Editing a minibinder against a DinB-like protein

The starting design is an 89-residue minibinder that finds no well-defined position on its target, a DinB-like domain-containing protein from Paenibacillaceae. Every binding outcome here is judged from predicted structures, and neither outcomes nor structures are measured.

Target sequence: MSDKMVAVLRRQFEPSLEMLQQLVEAGPDELWLDTKQKYWKHIFHTATSMKFWFRLQKEEEFIIPDFGRDITEALDEDCTDYPTKEEMTNYIQDIAGVARTFLDQLTDDNVLDPCVLFAEITKMDVVLMQIRHVQHHVGYCNSILNSNALEAVKWV

Starting binder sequence: RRRRRLRRLRRFILQFFKVSDDLRRFLDRLIDADDPDEFEDIADDYLERNGEGKTIEELESSSSSSSSESSDEQILFLFFAAFKQDYDK

Predicted structure:
Amino acid sequence: MSDKMVAVLRRQFEPSLEMLQQLVEAGPDELWLDTKQKYWKHIFHTATSMKFWFRLQKEEEFIIPDFGRDITEALDEDCTDYPTKEEMTNYIQDIAGVARTFLDQLTDDNVLDPCVLFAEITKMDVVLMQIRHVQHHVGYCNSILNSNALEAVKWV
Amino acid sequence: RRRRRLRRLRRFILQFFKVSDDLRRFLDRLIDADDPDEFEDIADDYLERNGEGKTIEELESSSSSSSSESSDEQILFLFFAAFKQDYDK
């Protein structure tokens, strides 16, 4: 009866978020520190994209943490430091809160309304785009794991 | 700092939203702008060339009609807001 479309979106979003979190635990320290494979950058980039898109107001300040060090999520830019796994886990948890707040505002009556950023992109589109994007980078990181003789994270 | 932030914004928009080659080139110019006046001149040039009847400042003040704005206008607005936010700090 209540908000069936939103329930479907939430049911599909939460497993994607869980798989992203699994990547932090799955990557051993030597892989995490390998600047050529960019394993943590894929994770950081993915979480940051969710922060950008799941805003409730157009004018919200967009701040990406650098943890006081030379850190960037950009796959095409170098940096000299890295987030610790604890820092990344905490960031993903913060972004999970942002995503859940966005989802909590959705109803079946408003899910097809424009998102706050672009009139041609619905709130439903924002959720689906993030699911697609998370799975894209989870797949990329799984390939990196496999290339290092490690198991892909579990599908959930 | 400002240029890094604007390059991040470009990245996130372009991942999920296709823009014309012309707008993409203008975004590169906007990222390199030194102050808000230069930014506005570049943005207004794009809006005029593409038949938009608004300036970037008018887009900022007309947020109540956001459903009628084009994707290009919204992208320029986001860049302008981000530019001013960093410049004021």
């Amino acid at each position: 009866m209540s908000d069936k479309m939103v329930a479907v979106l939430r049911r599909q979003f939460e497993p994607s978020l869980e798989m992203l979190q699994q990547l932090v635990e799955a990557g051993p320290d030597e892989l995490w520190l390998d600047t050529k494979q960019k394993y943590w950058k894929h994770i950081f980039h993915t979480a940051t994209s969710m922060k950008f898109w799941f805003r409730l107001q157009k004018e919200e300040e967009f701040i990406i943490p650098d943890f006081g060090r030379d850190i960037t999520e950009a796959l095409d830019e170098d940096c000299t430091d890295y987030p610790t796994k604890e820092e990344m886990t905490n960031y993903i948890q913060d972004i999970a809160g942002v995503a859940r707040t966005f989802l909590d505002q959705l109803t079946d009556d408003n899910v097809l309304d424009p998102c706050v950023l672009f009139a041609e992109i619905t709130k439903m589109d924002v959720v689906l785009m993030q699911i697609r994007h998370v799975q894209h980078h989870v797949g990329y990181c799984n390939s990196i794991l496999n290339s290092n003789a490690l198991e892909a994270v579990k599908w959930v | 700092r400002r240029r890094r932030r604007l390059r991040r914004l470009r990245r996130f928009i372009l991942q999920f939203f296709k823009v014309s080659d012309d707008l993409r080139r203008f975004l590169d110019r906007l990222i390199d702008a030194d102050d808000p006046d230069e930014f506005e001149d570049i943005a207004d040039d794009y809006l005029e060339r593409n038949g938009e009847g608004k300036t970037i400042e008018e887009l900022e003040s007309s947020s109540s009609s956001s459903s009628s704005e084009s994707s290009d206008e919204q992208i320029l607005f986001l860049f302008f807001a981000a530019f001013k936010q960093d410049y004021d700090k």

Mutant 1. The edit p.Ser71Gln lengthens a polar side chain in binder helix 5, whose starting contacts cannot be assigned. Predicted binding is essentially unchanged, and the start remains the running best. Gln71 only brushes target Glu120.

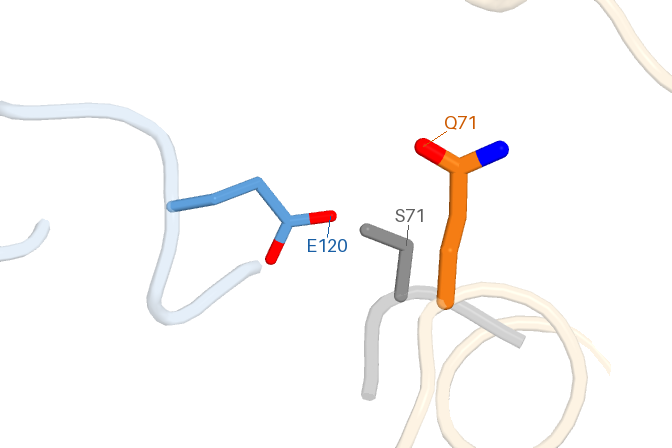
Close-up of p.Ser71Gln with target Glu120, showing the old side chain in gray, the new in orange and target residues in blue. Throughout, dashed lines are the polar contacts of just the one model drawn; the discussion ignores those that don't recur across predictions.

Mutant 2. In helix 1, p.Leu9Val shortens a hydrophobic residue, also without assignable contacts. The result is a large predicted gain, and this becomes the running best. Val9 grazes target Phe52 and Phe62. Such light contact does not explain the gain, though the smaller side chain may let the helix settle against these rings.

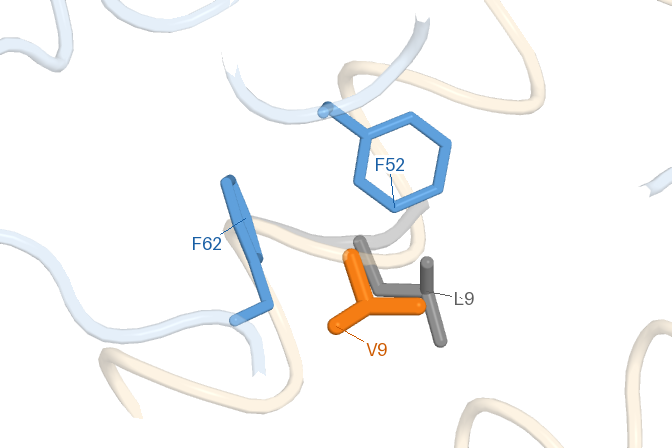
Close-up of p.Leu9Val with target Phe52 and Phe62.

Mutant 3. Here p.Arg8Gln accompanies p.Phe17Leu. Binder Arg8 packs against target Phe62, Ile64 and Glu73, forming a salt bridge with the last, while loop residue Phe17 rests on target Phe118, Glu120 and Ile121. The prediction is about level, so neither edit is kept. Gln8 retains only Ile64, whereas Leu17 keeps all three partners. The salt bridge appears dispensable in this combination.

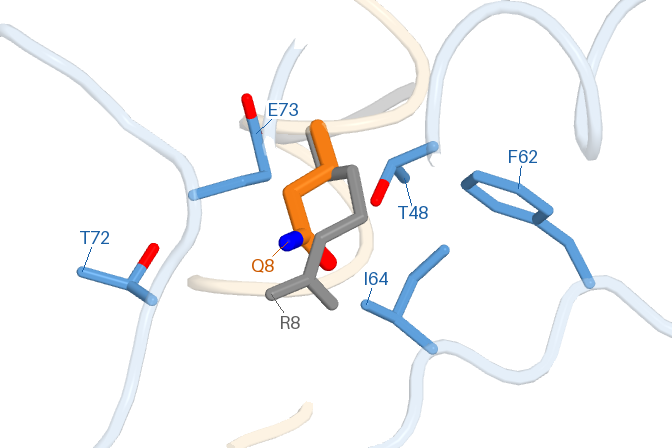
Close-up of p.Arg8Gln with target Phe62, Ile64 and Glu73.

Mutant 4. The edits are p.Phe16Ile, p.Ser63Lys and p.Glu69Tyr. Binder Phe16 lies against target Trp53 and Met129; in a loop, Ser63 skims target Lys58 and Glu69 forms a salt bridge with it. This mutant comes out far behind in the prediction and is dropped. It has no reliable placement. Losing the ring, losing the bridge or adding positive charge near Lys58 could each contribute.

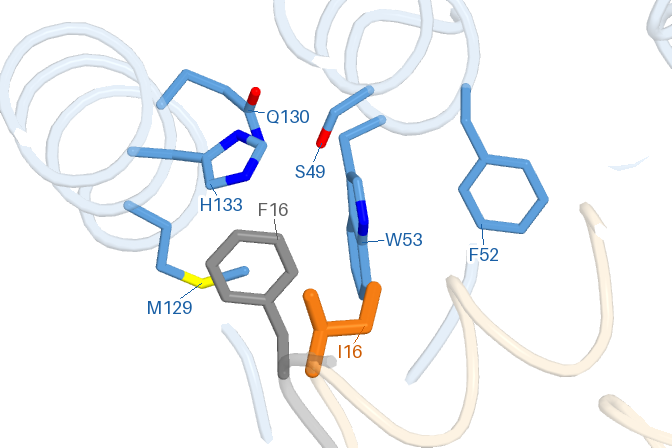
Close-up of p.Phe16Ile, laid onto the earlier design's pose, with target Trp53, Met129 and His133.

Mutant 5. With p.Ser71Leu, a hydrophobic residue replaces the serine that hydrogen-bonds to target Glu120 in the running best. The edit is computed to be unfavorable and is discarded. Leu71 and binder Leu78 gain packing against target Phe118, but binder Glu69 and Gln74 lose their polar links to target Lys58. The added packing apparently cannot repay the lost polar contacts.

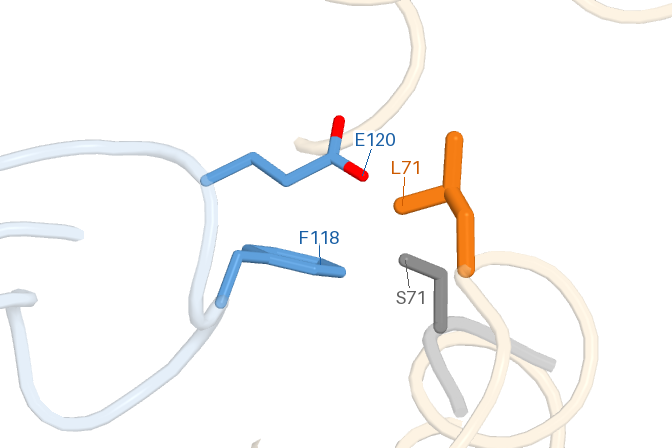
Close-up of p.Ser71Leu with target Phe118 and Glu120.

Mutant 6. This pairs p.Phe12Ile with p.Gln74Tyr. Binder Phe12 nestles among target His45, Thr48, Ser49, Phe52 and Phe62, its backbone hydrogen-bonded to target Trp53. Binder Gln74 hydrogen-bonds to target Lys58 and leans on Phe118. A large predicted loss rules the pair out. No dependable pose remains. Isoleucine probably cannot fill the ring's pocket, although the bulky tyrosine may also be responsible.

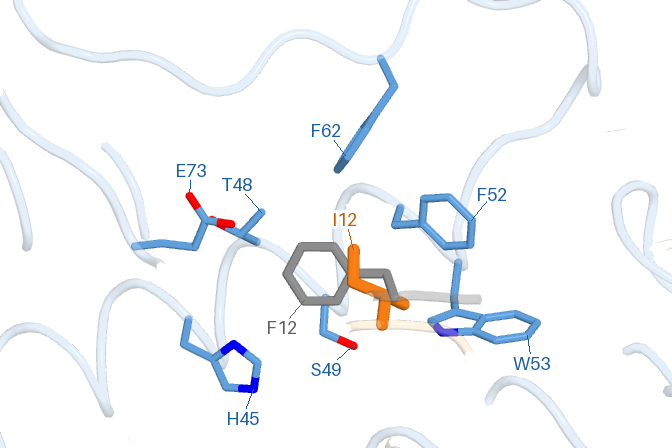
Close-up of p.Phe12Ile with target His45, Thr48, Ser49, Phe52 and Phe62.

Mutant 7. The single edit p.Arg7Ser replaces a helix 1 arginine that forms a salt bridge with target Glu77. It is predicted to impair binding greatly and is not retained. Ser7 makes no lasting contact, and binder Arg8 leaves target Phe62. Despite new contacts from binder Arg5 and Gln85, this acidic target loop seems to need the long, positive side chain.

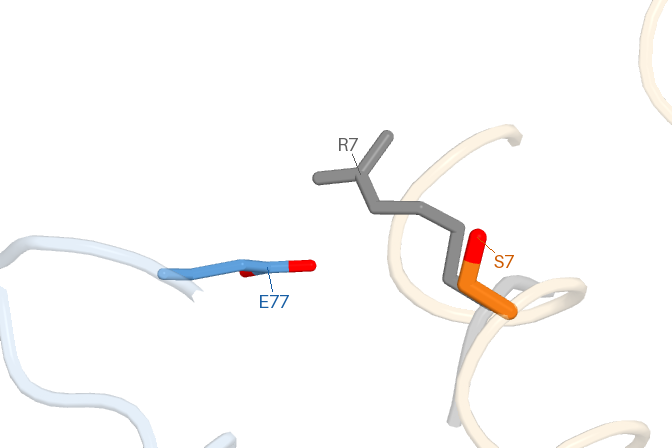
Close-up of p.Arg7Ser with target Glu77.

Mutant 8. In p.Arg4Lys, the charge is conserved at a residue that bridges target Asp70 and Glu77 and packs against Thr72. The mutant is a poorer predicted binder and is set aside. Lys4 forms neither bridge, merely brushing target Ile71 and Thr72, and binder Arg11 loses its bridge to target Asp76. Arginine's broad guanidinium group probably spans the acids in a way lysine's amine cannot.

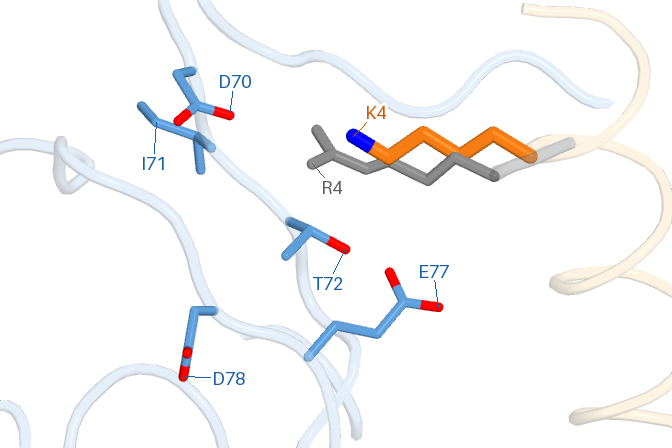
Close-up of p.Arg4Lys with target Asp70, Thr72 and Glu77.

Mutant 9. The loop edits p.Phe17Tyr, p.Ser64Gln and p.Ser67Trp come together. Binder Phe17 contacts target Phe118, Glu120 and Ile121, Ser64 grazes target Lys58, and Ser67 has no regular partner. The combination comes out behind in the prediction, leaving the running best in place. Tyr17 loses Glu120, Gln64 still grazes Lys58, and Trp67 covers target Pro114, Cys115, Val116 and Ala119. Extra contact is evidently insufficient, but no single edit can be blamed.

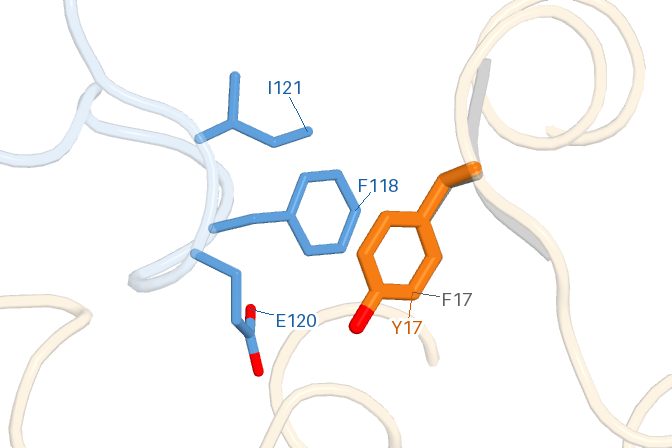
Close-up of p.Phe17Tyr with target Phe118, Glu120 and Ile121.

Mutant 10. This combines p.Arg8Ser, p.Gln15Glu and p.Glu60Ser. Binder Arg8 bridges target Glu73 and packs against Phe62 and Ile64, Gln15 packs against and hydrogen-bonds to target His133, and Glu60 in helix 4 has no steady partner. The set is computed to be favorable and is carried forward as the running best. Ser8 hydrogen-bonds to Glu73, Glu15 adds a hydrogen bond to target His45, and Ser60 stays unengaged. Binder Val9 now packs properly against target Phe52 and Phe62. Closer seating and a carboxylate linking two histidines may both help, but the credit cannot be divided.

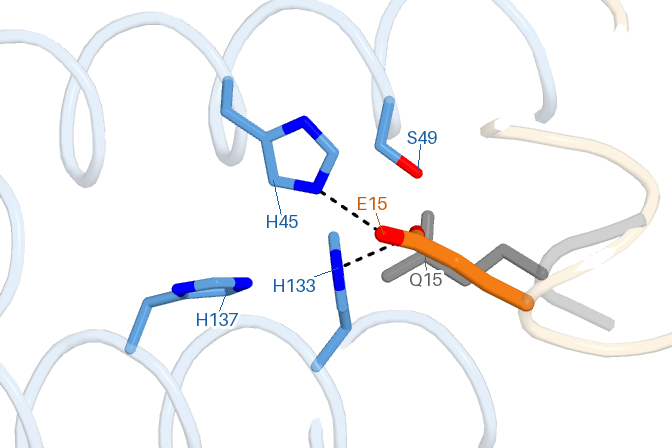
Close-up of p.Gln15Glu with target His45 and His133.

Mutant 11. The edits are p.Arg11Pro and p.Ser67Asn. Binder Arg11 forms salt bridges with target Glu73, Asp76 and Glu77 and packs against His45 and Ala74; Ser67 is free of the target. This is a much poorer predicted binder and is rejected. Neither new residue holds a contact, and binder Glu15 stops packing against target His133. Proline is the likelier cause, since it removes the charge and tends to break helices.

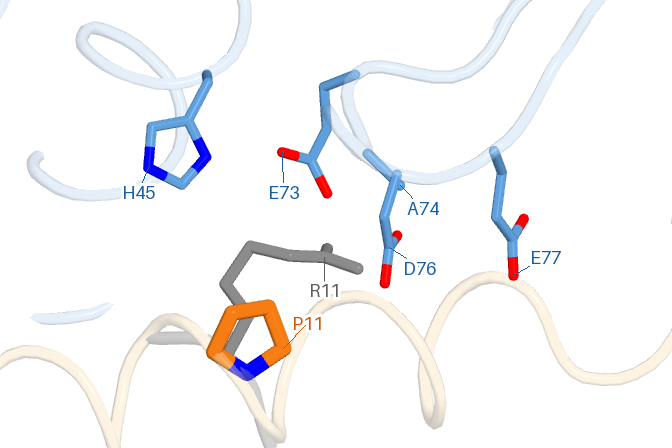
Close-up of p.Arg11Pro with target Glu73, Asp76 and Glu77.

Mutant 12. With p.Ser8Gln, a longer residue replaces the serine hydrogen-bonded to target Glu73. A predicted loss follows, so serine stays. Gln8 turns to target Ile64, and binder Val9 loses its packing against target Phe62. Given the level result when glutamine replaced arginine in mutant 3, both long side chains may hinder the close fit that serine allows.

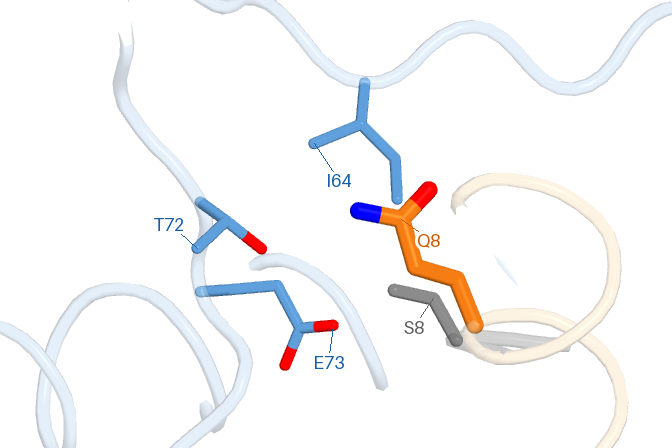
Close-up of p.Ser8Gln with target Ile64 and Glu73.

Mutant 13. The edit p.Ser65Ile alters a loop residue with no persistent target contact. The prediction hardly moves, and the running best stands. Ile65 just reaches target Lys58, probably too lightly to matter.

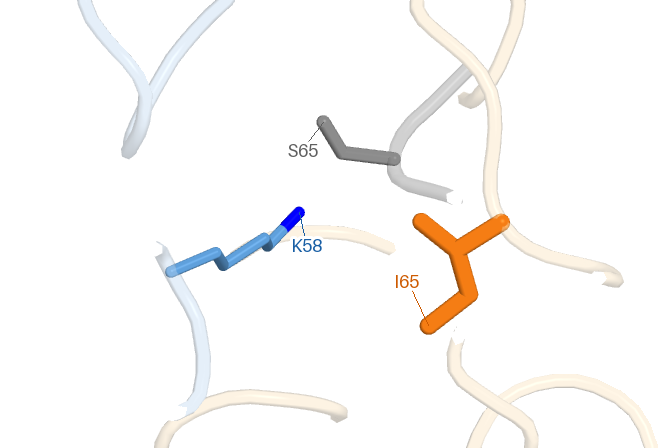
Close-up of p.Ser65Ile with target Lys58, the old binder laid onto the new pose.

Mutant 14. Here p.Arg1Ser joins p.Phe17Leu. Binder Arg1 has no steady partner, while Phe17 lies against target Phe118 and Ile121. The pair is predicted to improve binding and becomes the running best. Ser1 remains free and Leu17 keeps both partners, so the contacts do not explain the gain. Leucine also appears in the level mutant 3, and neither edit is tested alone.

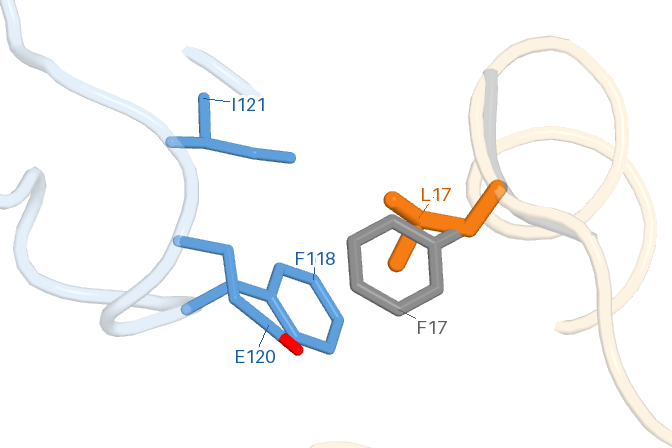
Close-up of p.Phe17Leu with target Phe118 and Ile121.

Mutant 15. This brings together p.Ser8Lys, p.Glu15Tyr and p.Leu78Asp. Binder Ser8 hydrogen-bonds to target Glu73, Glu15 to target His45 and His133, and Leu78 in helix 5 packs against target Leu117 and Phe118. The mutant is computed to be strongly unfavorable and is abandoned. Its placement becomes uncertain. Crowding at position 8, loss of the histidine-bridging carboxylate and a charge against a hydrophobic patch are all plausible causes.

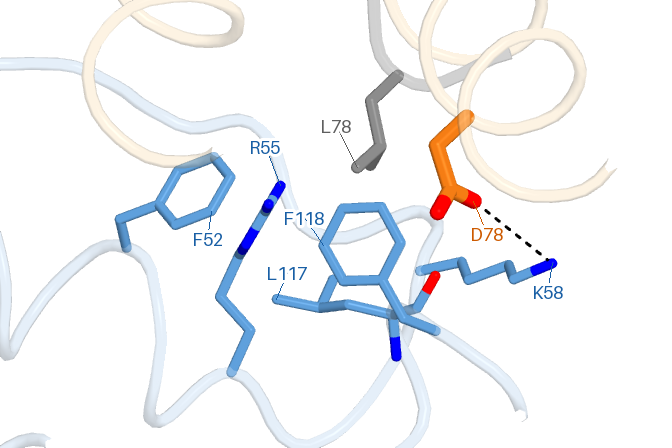
Close-up of p.Leu78Asp with target Leu117 and Phe118.

Mutant 16. In p.Ser66Asp, an acid replaces a loop serine that skims target Ala119. Predicted binding holds steady, and the edit is not kept. Aspartate makes no lasting contact, suggesting that the original touch contributes little.

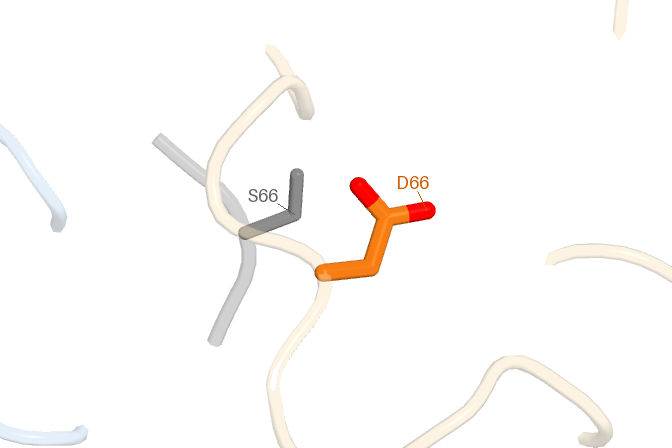
Close-up of p.Ser66Asp, with no target residue near enough to draw.

Mutant 17. The edits p.Pro36Ile in helix 3 and p.Ser60Ala in helix 4 change residues without regular target contacts. The mutant comes out about even in the prediction, and the running best stays. Both new residues are likewise unengaged, which probably accounts for the lack of effect.

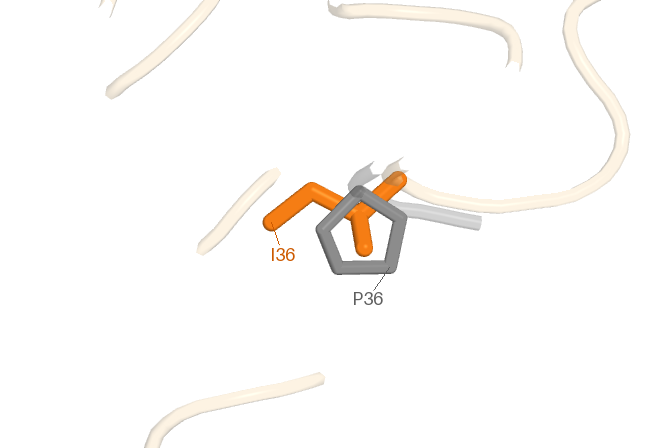
Close-up of p.Pro36Ile, with no target residue near enough to draw.

The best design overall is mutant 14, carrying p.Arg1Ser, p.Arg8Ser, p.Leu9Val, p.Gln15Glu, p.Phe17Leu and p.Glu60Ser. It is a far better predicted binder than the start, with a confidently modelled interface.

Final binder sequence: SRRRRLRSVRRFILEFLKVSDDLRRFLDRLIDADDPDEFEDIADDYLERNGEGKTIEELSSSSSSSSSESSDEQILFLFFAAFKQDYDK

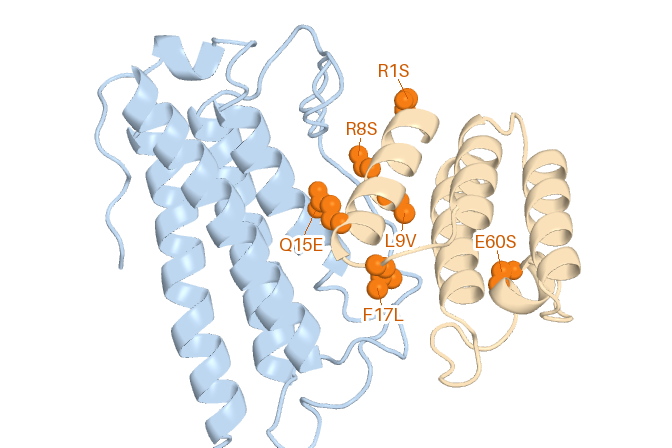
The final complex, with the target in pale blue, the binder in pale orange and side chains that differ from the start as orange spheres.

The predictions favor a binder whose first helix offers both positive charge and a hydrophobic face. Binder Arg4, Arg7 and Arg11 meet the target's acidic loop at Asp70, Glu73, Asp76 and Glu77, with single edits supporting arginine at positions 4 and 7. Small residues suit positions 8 and 9: serine toward target Glu73, valine against target Phe52 and Phe62. Binder Phe12 and Phe16 fill the surface around target Phe52, Trp53 and Met129, and Glu15 links target His45 and His133, though these three are only ever edited alongside others.

Target Phe118 centers a second patch, covered by binder Ile13, Leu17, Gln74, Ile75 and Leu78. At its edge, the predictions favor a polar contact from binder Ser71 to target Glu120.

They disfavor lysine at binder position 4, serine at 7, glutamine in place of serine at 8 and leucine at 71. Combinations that remove the rings at 12 or 16, put proline at 11 or place an acid at 78 also fare badly in the models, while the edits tried at 36, 65 and 66 offer no predicted gain.